A binder that docks against a β-strand faces two chemical demands: any backbone amides it buries need hydrogen-bond partners, and the nonpolar side chains nearby need a complementary surface. The site studied here, on a DUF3139 domain-containing protein from Nitrospirota, posed this problem to a nanobody. All structures and binding effects described below were inferred by computation rather than observed.

The target sequence was: MRAVDTMTHETPAALPPVPFLRRRSVRLALYGVLGAILLGMLTWRFLPYYQYTSLDEAIAKKRVVVGMSREQVLKSWGSPYKIDVTYTDSGTRRELWVFEDWIDSATVKHRYLYFEENALVGGWY

The starting nanobody was: QVQLVESGGGLVQPGRSLRLSCAASGYTIRYFGMAWYRQAPGKQRELVASIDPFGDTDYADSVKGRFTISRDNGKNTVYLQMNSLKPEDTAVYYCNVEFGDYWGQGTQVTVSS

This is the structural model for those sequences.
Amino acid sequence: MRAVDTMTHETPAALPPVPFLRRRSVRLALYGVLGAILLGMLTWRFLPYYQYTSLDEAIAKKRVVVGMSREQVLKSWGSPYKIDVTYTDSGTRRELWVFEDWIDSATVKHRYLYFEENALVGGWY
Amino acid sequence: QVQLVESGGGLVQPGRSLRLSCAASGYTIRYFGMAWYRQAPGKQRELVASIDPFGDTDYADSVKGRFTISRDNGKNTVYLQMNSLKPEDTAVYYCNVEFGDYWGQGTQVTVSS
């Protein structure tokens, strides 16, 4: 039965939780914000590099990648022989690009690319 | 990322049938040409069948009349129906997306008594 010691011991021995929690919470919040800023800066720093390298490599190899714009496909494959434009009931623009490959003087093969809203979404021979 | 998963291979007796499936994920195959290739041990990979988005098909001479390629865009899947199987059809069969150079891991088909 530690009436006085228990009362005074429990009260004054208890750490003041508000100031320490606020200080720790502030530190943790600051570290979280700094971490997010650093991560954002790192991703921002490398994001254009990855995008440009992948795109430039595809164009340099004369390849097309789904999601390329019409301009990017023009840079990679050049101008098509024919472009057919259609629209859906909702007004979405669709383009079918036809390329001709002359294997010899009597043999032609076609490559087909399909665009929706300025993005490459398909292709076949 | 485009992924292709082949299934339906196995061991069968000559004259029997198998149906191969190629389920695609990461893209819709609706606007892509699709193909099946096969590679037997010691041989180069060869085209077996192809199908375009409009359903036009092409076949290797060795399989014409026995194999049928088809597609189901709703299930994002391409099929190869293989009838009247012969021992020379024994190979690993691969699914391929045209222009993307995407390949599955392959499914083994073995035709043997």
């Amino acid at each position: 039965m530690r009436a006085v010691d228990t009362m005074t011991h429990e009260t004054p021995a208890a750490l003041p939780p508000v100031p320490f929690l606020r200080r720790r919470s502030v530190r943790l919040a600051l570290y979280g914000v700094l971490g997010a800023i650093l991560l954002g800066m790192l991703t921002w720093r490398f994001l254009p590099y990855y995008q440009y390298t992948s795109l430039d490599e595809a164009i340099a190899k004369k390849r097309v990648v789904v999601g390329m714009s019409r301009e990017q496909v023009l840079k990679s494959w050049g101008s098509p022989y024919k472009i057919d434009v259609t629209y859906t009931d909702s007004g979405t623009r669709r383009e079918l690009w036809v390329f001709e490959d002359w294997i010899d003087s009597a043999t032609v093969k076609h490559r087909y690319l399909y665009f929706e809203e300025n993005a490459l979404v398909g292709g076949w021979y | 990322q485009v992924q292709l998963v082949e299934s339906g291979g196995g061991l069968v007796q000559p004259g029997r049938s198998l149906r191969l499936s190629c389920a695609a994920s990461g893209y819709t195959i609706r606007y892509f040409g699709m193909a099946w290739y096969r590679q037997a041990p010691g041989k180069q990979r060869e085209l077996v069948a192809s199908i375009d988005p409009f359903g036009d098909t092409d076949y290797a001479d060795s399989v014409k009349g026995r194999f049928t390629i088809s597609r189901d865009n709703g299930k994002n899947t391409v099929y190869l129906q293989m009838n009247s199987l012969k021992p020379e059809d024994t190979a690993v069969y691969y699914c391929n997306v045209e222009f993307g150079d995407y390949w599955g891991q392959g499914t083994q088909v073995t035709v043997s008594s």

Residues are numbered sequentially along each chain, not by an antibody scheme. Each round made replacements in the current lead, and only improvements were carried forward.

The first round made F54L in CDR2, where the phenylalanine rested on target W124. The variant's predicted binding paralleled that of the starting design, which remained the lead. Leucine also reached W124, suggesting that this contact did not require a ring.

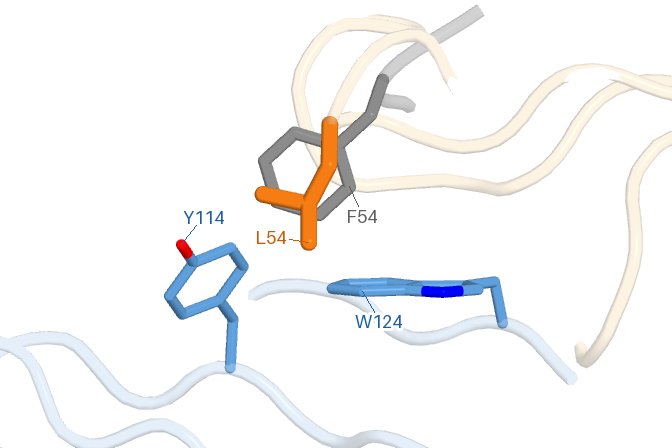
F54L beside target Y114 and W124, with the old side chain gray, the new one orange and target residues blue. Throughout, dashed lines are the polar contacts of just the one model drawn; the text follows the consensus of the predictions, so the two can differ.

Round two made E98R in CDR3, where the glutamate lay against target Y125 and hydrogen-bonded to its backbone. Taken on its own, E98R appeared to favor modelled binding, and it was retained. Arginine lay on target W124 and paired backbone to backbone with Y125, while binder Y31 gained a hydrogen bond to target E116. A long cationic side chain suits an electron-rich indole, which may explain the gain.

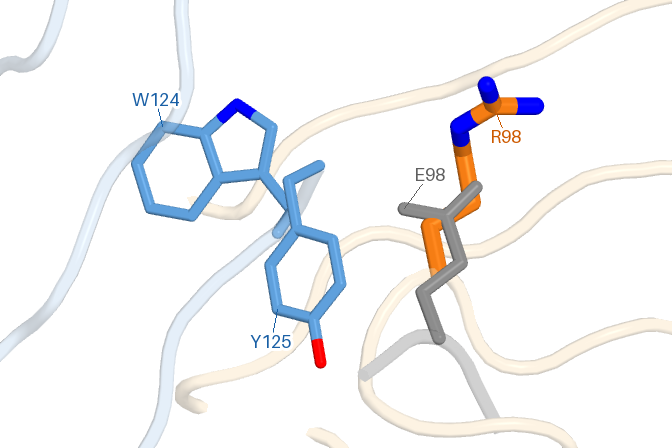
E98R with target W124 and Y125.

Round three combined D52W and F54W. Both original residues touched target W124, and F54 now also reached target L96 and Y114. In simulations, the variant bound far less favorably than the current lead. No reliable pose emerged; two indoles may have overcrowded CDR2, although neither could be blamed individually.

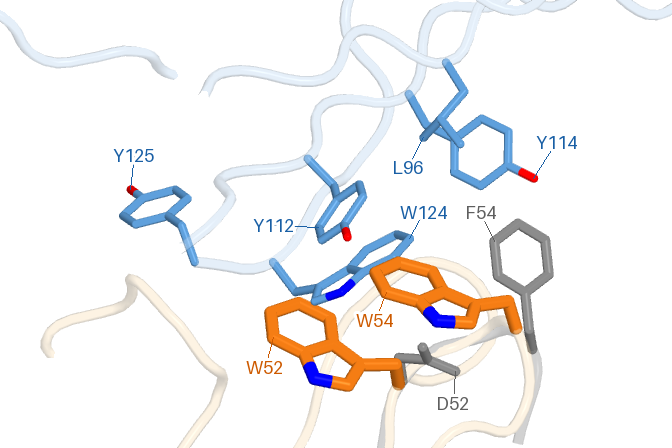
D52W and F54W superposed on the earlier pose, with target L96, Y112, Y114, W124 and Y125.

Round four paired F54L, at that same patch, with F99W in CDR3, where the phenylalanine lay among target V64, V66, L113, L120, G122, G123 and Y125. The computed strength of binding persisted, and the lead stood. Leucine gave up target Y114, tryptophan gave up V66 and L120, and binder G33 lost its backbone bond to target G123. The site evidently accommodated a larger ring, though the two effects could have cancelled.

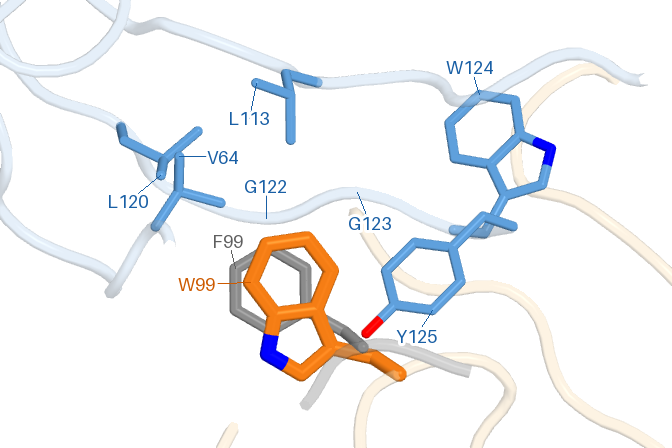
F99W amid target V64, L113, L120 and G122 to Y125.

In round five, R98G replaced the arginine that covered target W124 and paired with Y125. The modelled interface was plausibly far less stable. Glycine kept neither contact, suggesting that the side chain supplied packing and also helped hold the backbone in register.

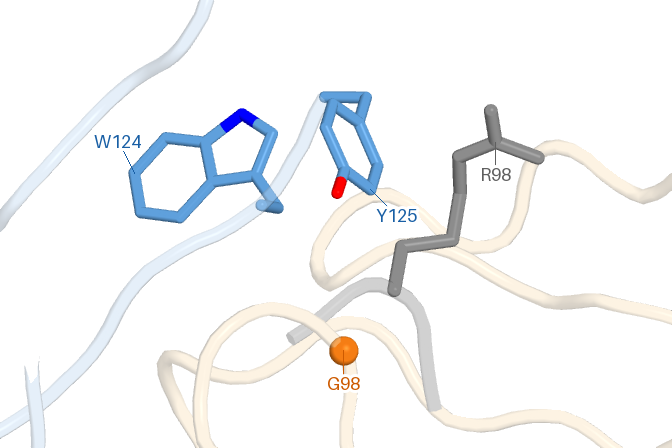
R98G with target W124 and Y125.

Round six made F54L alone, removing the ring that touched target L96, Y114 and W124. As a result, predicted affinity was gained, and the variant became the current lead. Leucine kept only W124, while binder P53 settled against target Y114, perhaps because the loop had more room. Since F54L had been neutral before E98R, its value apparently depended on that background. The comparison also implied that F99W had offset its benefit in round four.

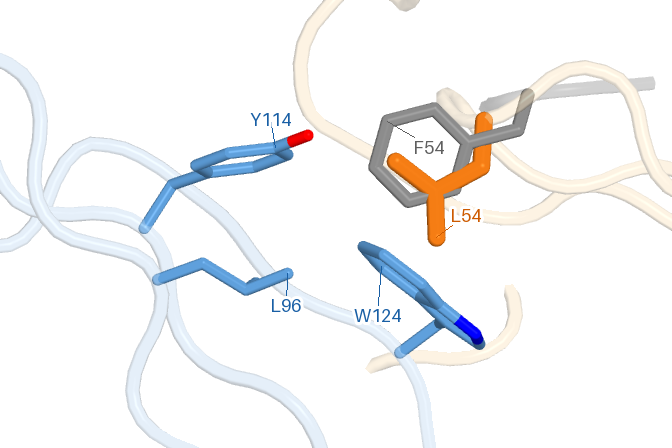
F54L with target L96, Y114 and W124.

Round seven made F32Y in CDR1, where the phenylalanine contacted target V66 and G122. The variant underperformed the current lead in predicted binding. Tyrosine kept G122 but lost V66, possibly because its hydroxyl was poorly suited to these nonpolar surroundings.

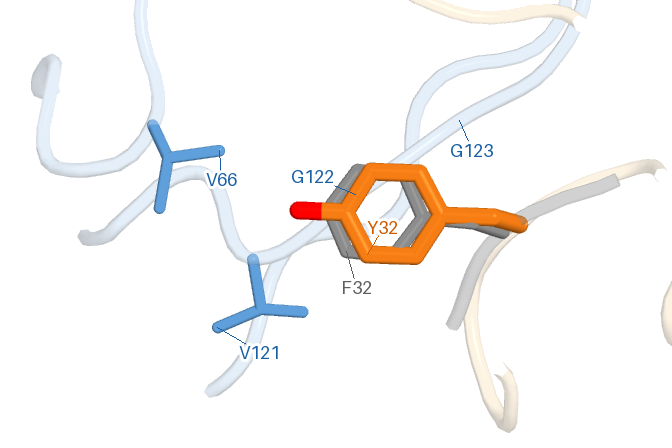
F32Y with target V66, V121, G122 and G123.

Round eight combined D52W and P53Y, replacing an aspartate on target W124 and a proline on target Y114 and W124. Taken together, they appeared to disfavor computed binding strongly. The variant could not be placed with confidence, again consistent with excess bulk in CDR2.

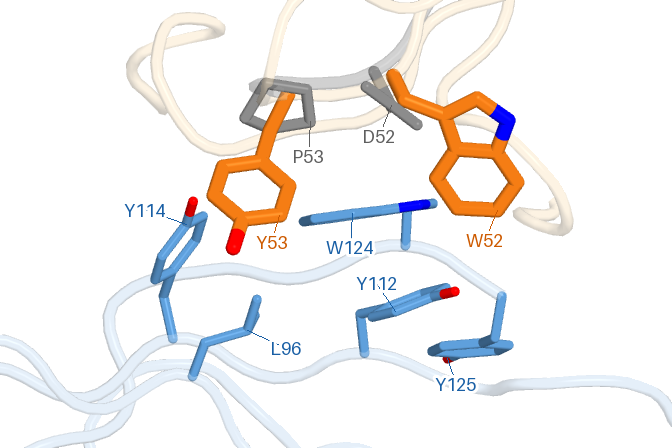
D52W and P53Y superposed on the earlier pose, with target L96, Y112, Y114, W124 and Y125.

Round nine, P53I, changed only the proline lying against those two target rings. In simulations, the variant bound far less favorably than the current lead. It had no dependable pose to inspect, but because isoleucine is also nonpolar, proline's compact shape or backbone constraint probably mattered.

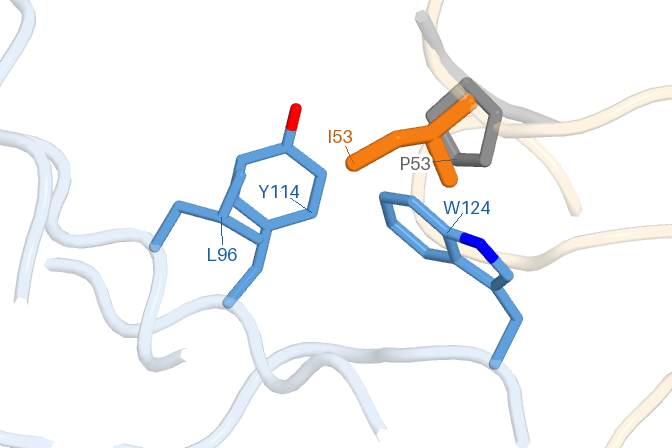
P53I superposed on the earlier pose, with target L96, Y114 and W124.

Round ten made F32W and G100Y. The phenylalanine touched target V66 and G122, and the glycine backbone hydrogen-bonded to target Y125. The expected strength of binding shrank. Tryptophan reached further along the strand and bonded to the backbone of target V121, while tyrosine met target V65. However, the pose shifted, the bond from position 100 disappeared, and binder Y31 lost target E116. The added packing seemingly did not repay these losses, for which either replacement could have been responsible.

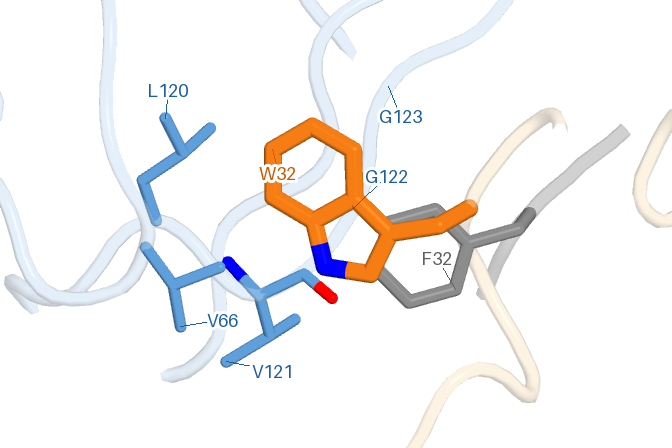
F32W with target V66 and L120 to G123.

Round eleven made Y31F. The tyrosine lay against target Y114, E116 and V121, hydrogen-bonded to E116, and paired its backbone with G123. The modelled interface was plausibly as stable as before, so tyrosine stayed. Phenylalanine preserved the packing and backbone pairing and added contact with target R94, suggesting that the hydroxyl was dispensable.

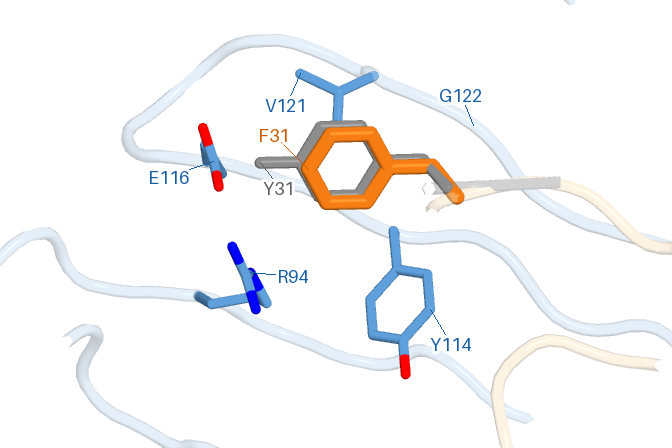
Y31F with target R94, Y114, E116, V121 and G122.

Round twelve combined Y27W and R30Y in CDR1. The tyrosine touched target V66, whereas the arginine had no persistent partner. Affinity was predicted to be gained, and both replacements entered the current lead. Binder W27 made no lasting target contact and Y30 only grazed target R94, so the contacts did not explain the improvement.

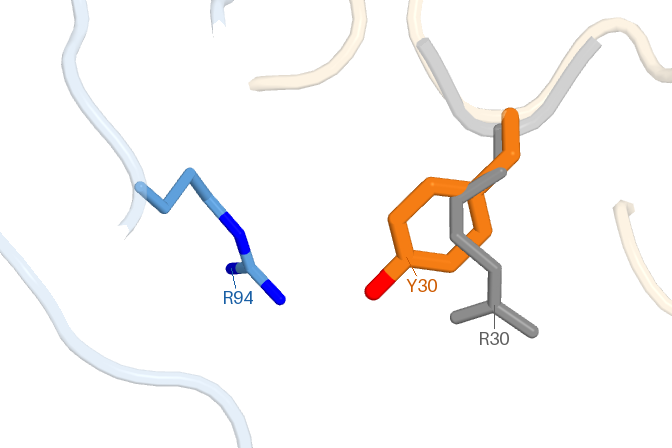
R30Y beside target R94.

Round thirteen made F99L, where the ring contacted target V64, V66, L120, G122, G123 and Y125. The variant's predicted binding fell far short of the current lead's. Leucine picked up target L113 but lost V64, V66 and L120, and the backbone bonds from binder R98 and G100 to target Y125 were disrupted. The smaller side chain apparently could not span the patch.

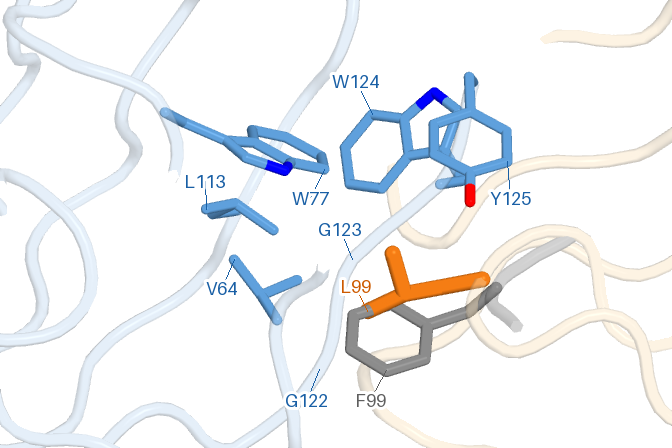
F99L with target V64, W77, L113 and G122 to Y125.

Round fourteen paired F32L with F99G, replacing two rings that shared target V66 and G122. Together they appeared to disfavor modelled binding severely. No credible pose remained, probably because so much nonpolar surface had been removed.

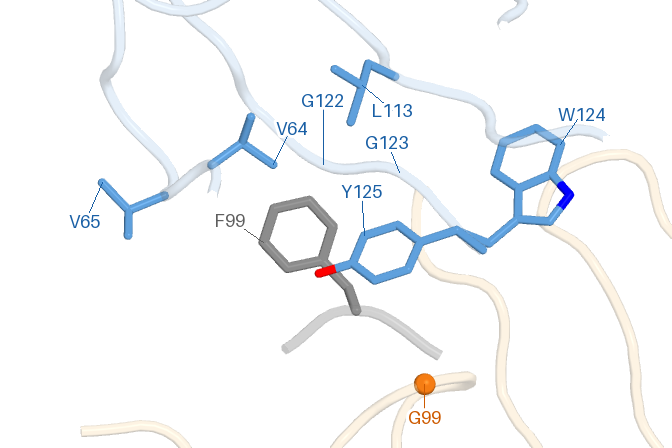
F99G superposed on the earlier pose, with target V64, V65, L113 and G122 to Y125.

Round fifteen made F99G alone, deleting the ring between target V64, V66 and the strand. The simulated complex formed far less favorably than the current lead's. Glycine held no stable contact, the nanobody shifted, and binder G33 and R98 lost their backbone pairing with target G123 and Y125. The ring therefore seemed to anchor the surrounding hydrogen bonds.

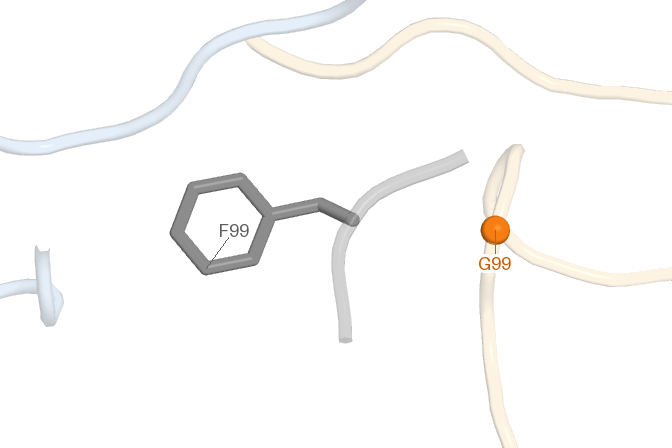
F99G, with the previous binder superposed on the new pose.

Round sixteen made F99I in the same nonpolar patch. The computed strength of binding shrank sharply. Isoleucine touched target W77, L113, G123, W124 and Y125 but missed V64, V66, L120 and G122, and binder Y31 lost target R94 and E116. As with leucine, hydrophobicity seemed insufficient without a broad, flat ring.

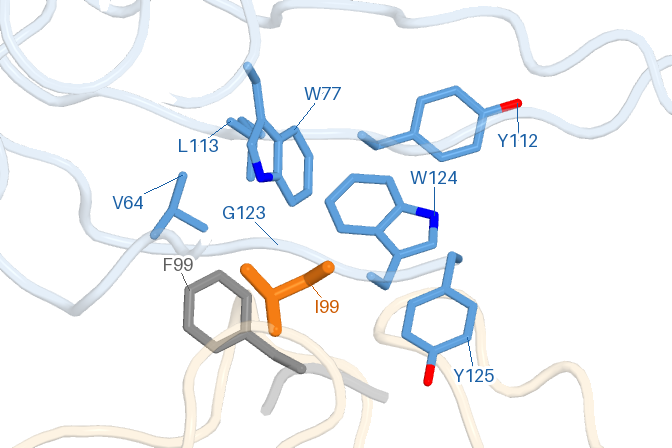
F99I with target V64, W77, Y112, L113 and G123 to Y125.

The best design was thus the lead from round twelve, carrying Y27W, R30Y, F54L and E98R. It was predicted to bind far better than the starting nanobody, with a confidently modelled interface.

Its sequence was: QVQLVESGGGLVQPGRSLRLSCAASGWTIYYFGMAWYRQAPGKQRELVASIDPLGDTDYADSVKGRFTISRDNGKNTVYLQMNSLKPEDTAVYYCNVRFGDYWGQGTQVTVSS

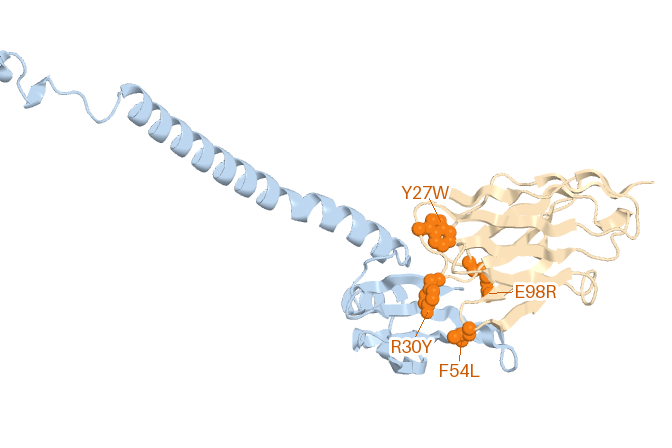
The final complex, with the target pale blue, the binder pale orange and side chains that differ from the start as orange spheres.

Overall, the predictions favored a binder whose backbone hydrogen-bonded to target G123, through Y31 and G33, and to target Y125, through R98 and G100. Around these bonds they favored phenylalanine at binder position 99, lying over the target's glycines and neighboring aliphatic residues, a second phenylalanine at 32, and an aromatic ring at 31, with or without a hydroxyl. Target W124 was best served by arginine at 98 and a compact CDR2 of D52, P53 and L54. Binder W27 and Y30 helped as a pair, for reasons unresolved. The predictions disfavored aliphatic residues at 99, glycine at 98 or 99, a hydroxyl at 32, loss of the proline at 53, and paired bulky replacements in CDR2 or at 32 and 100.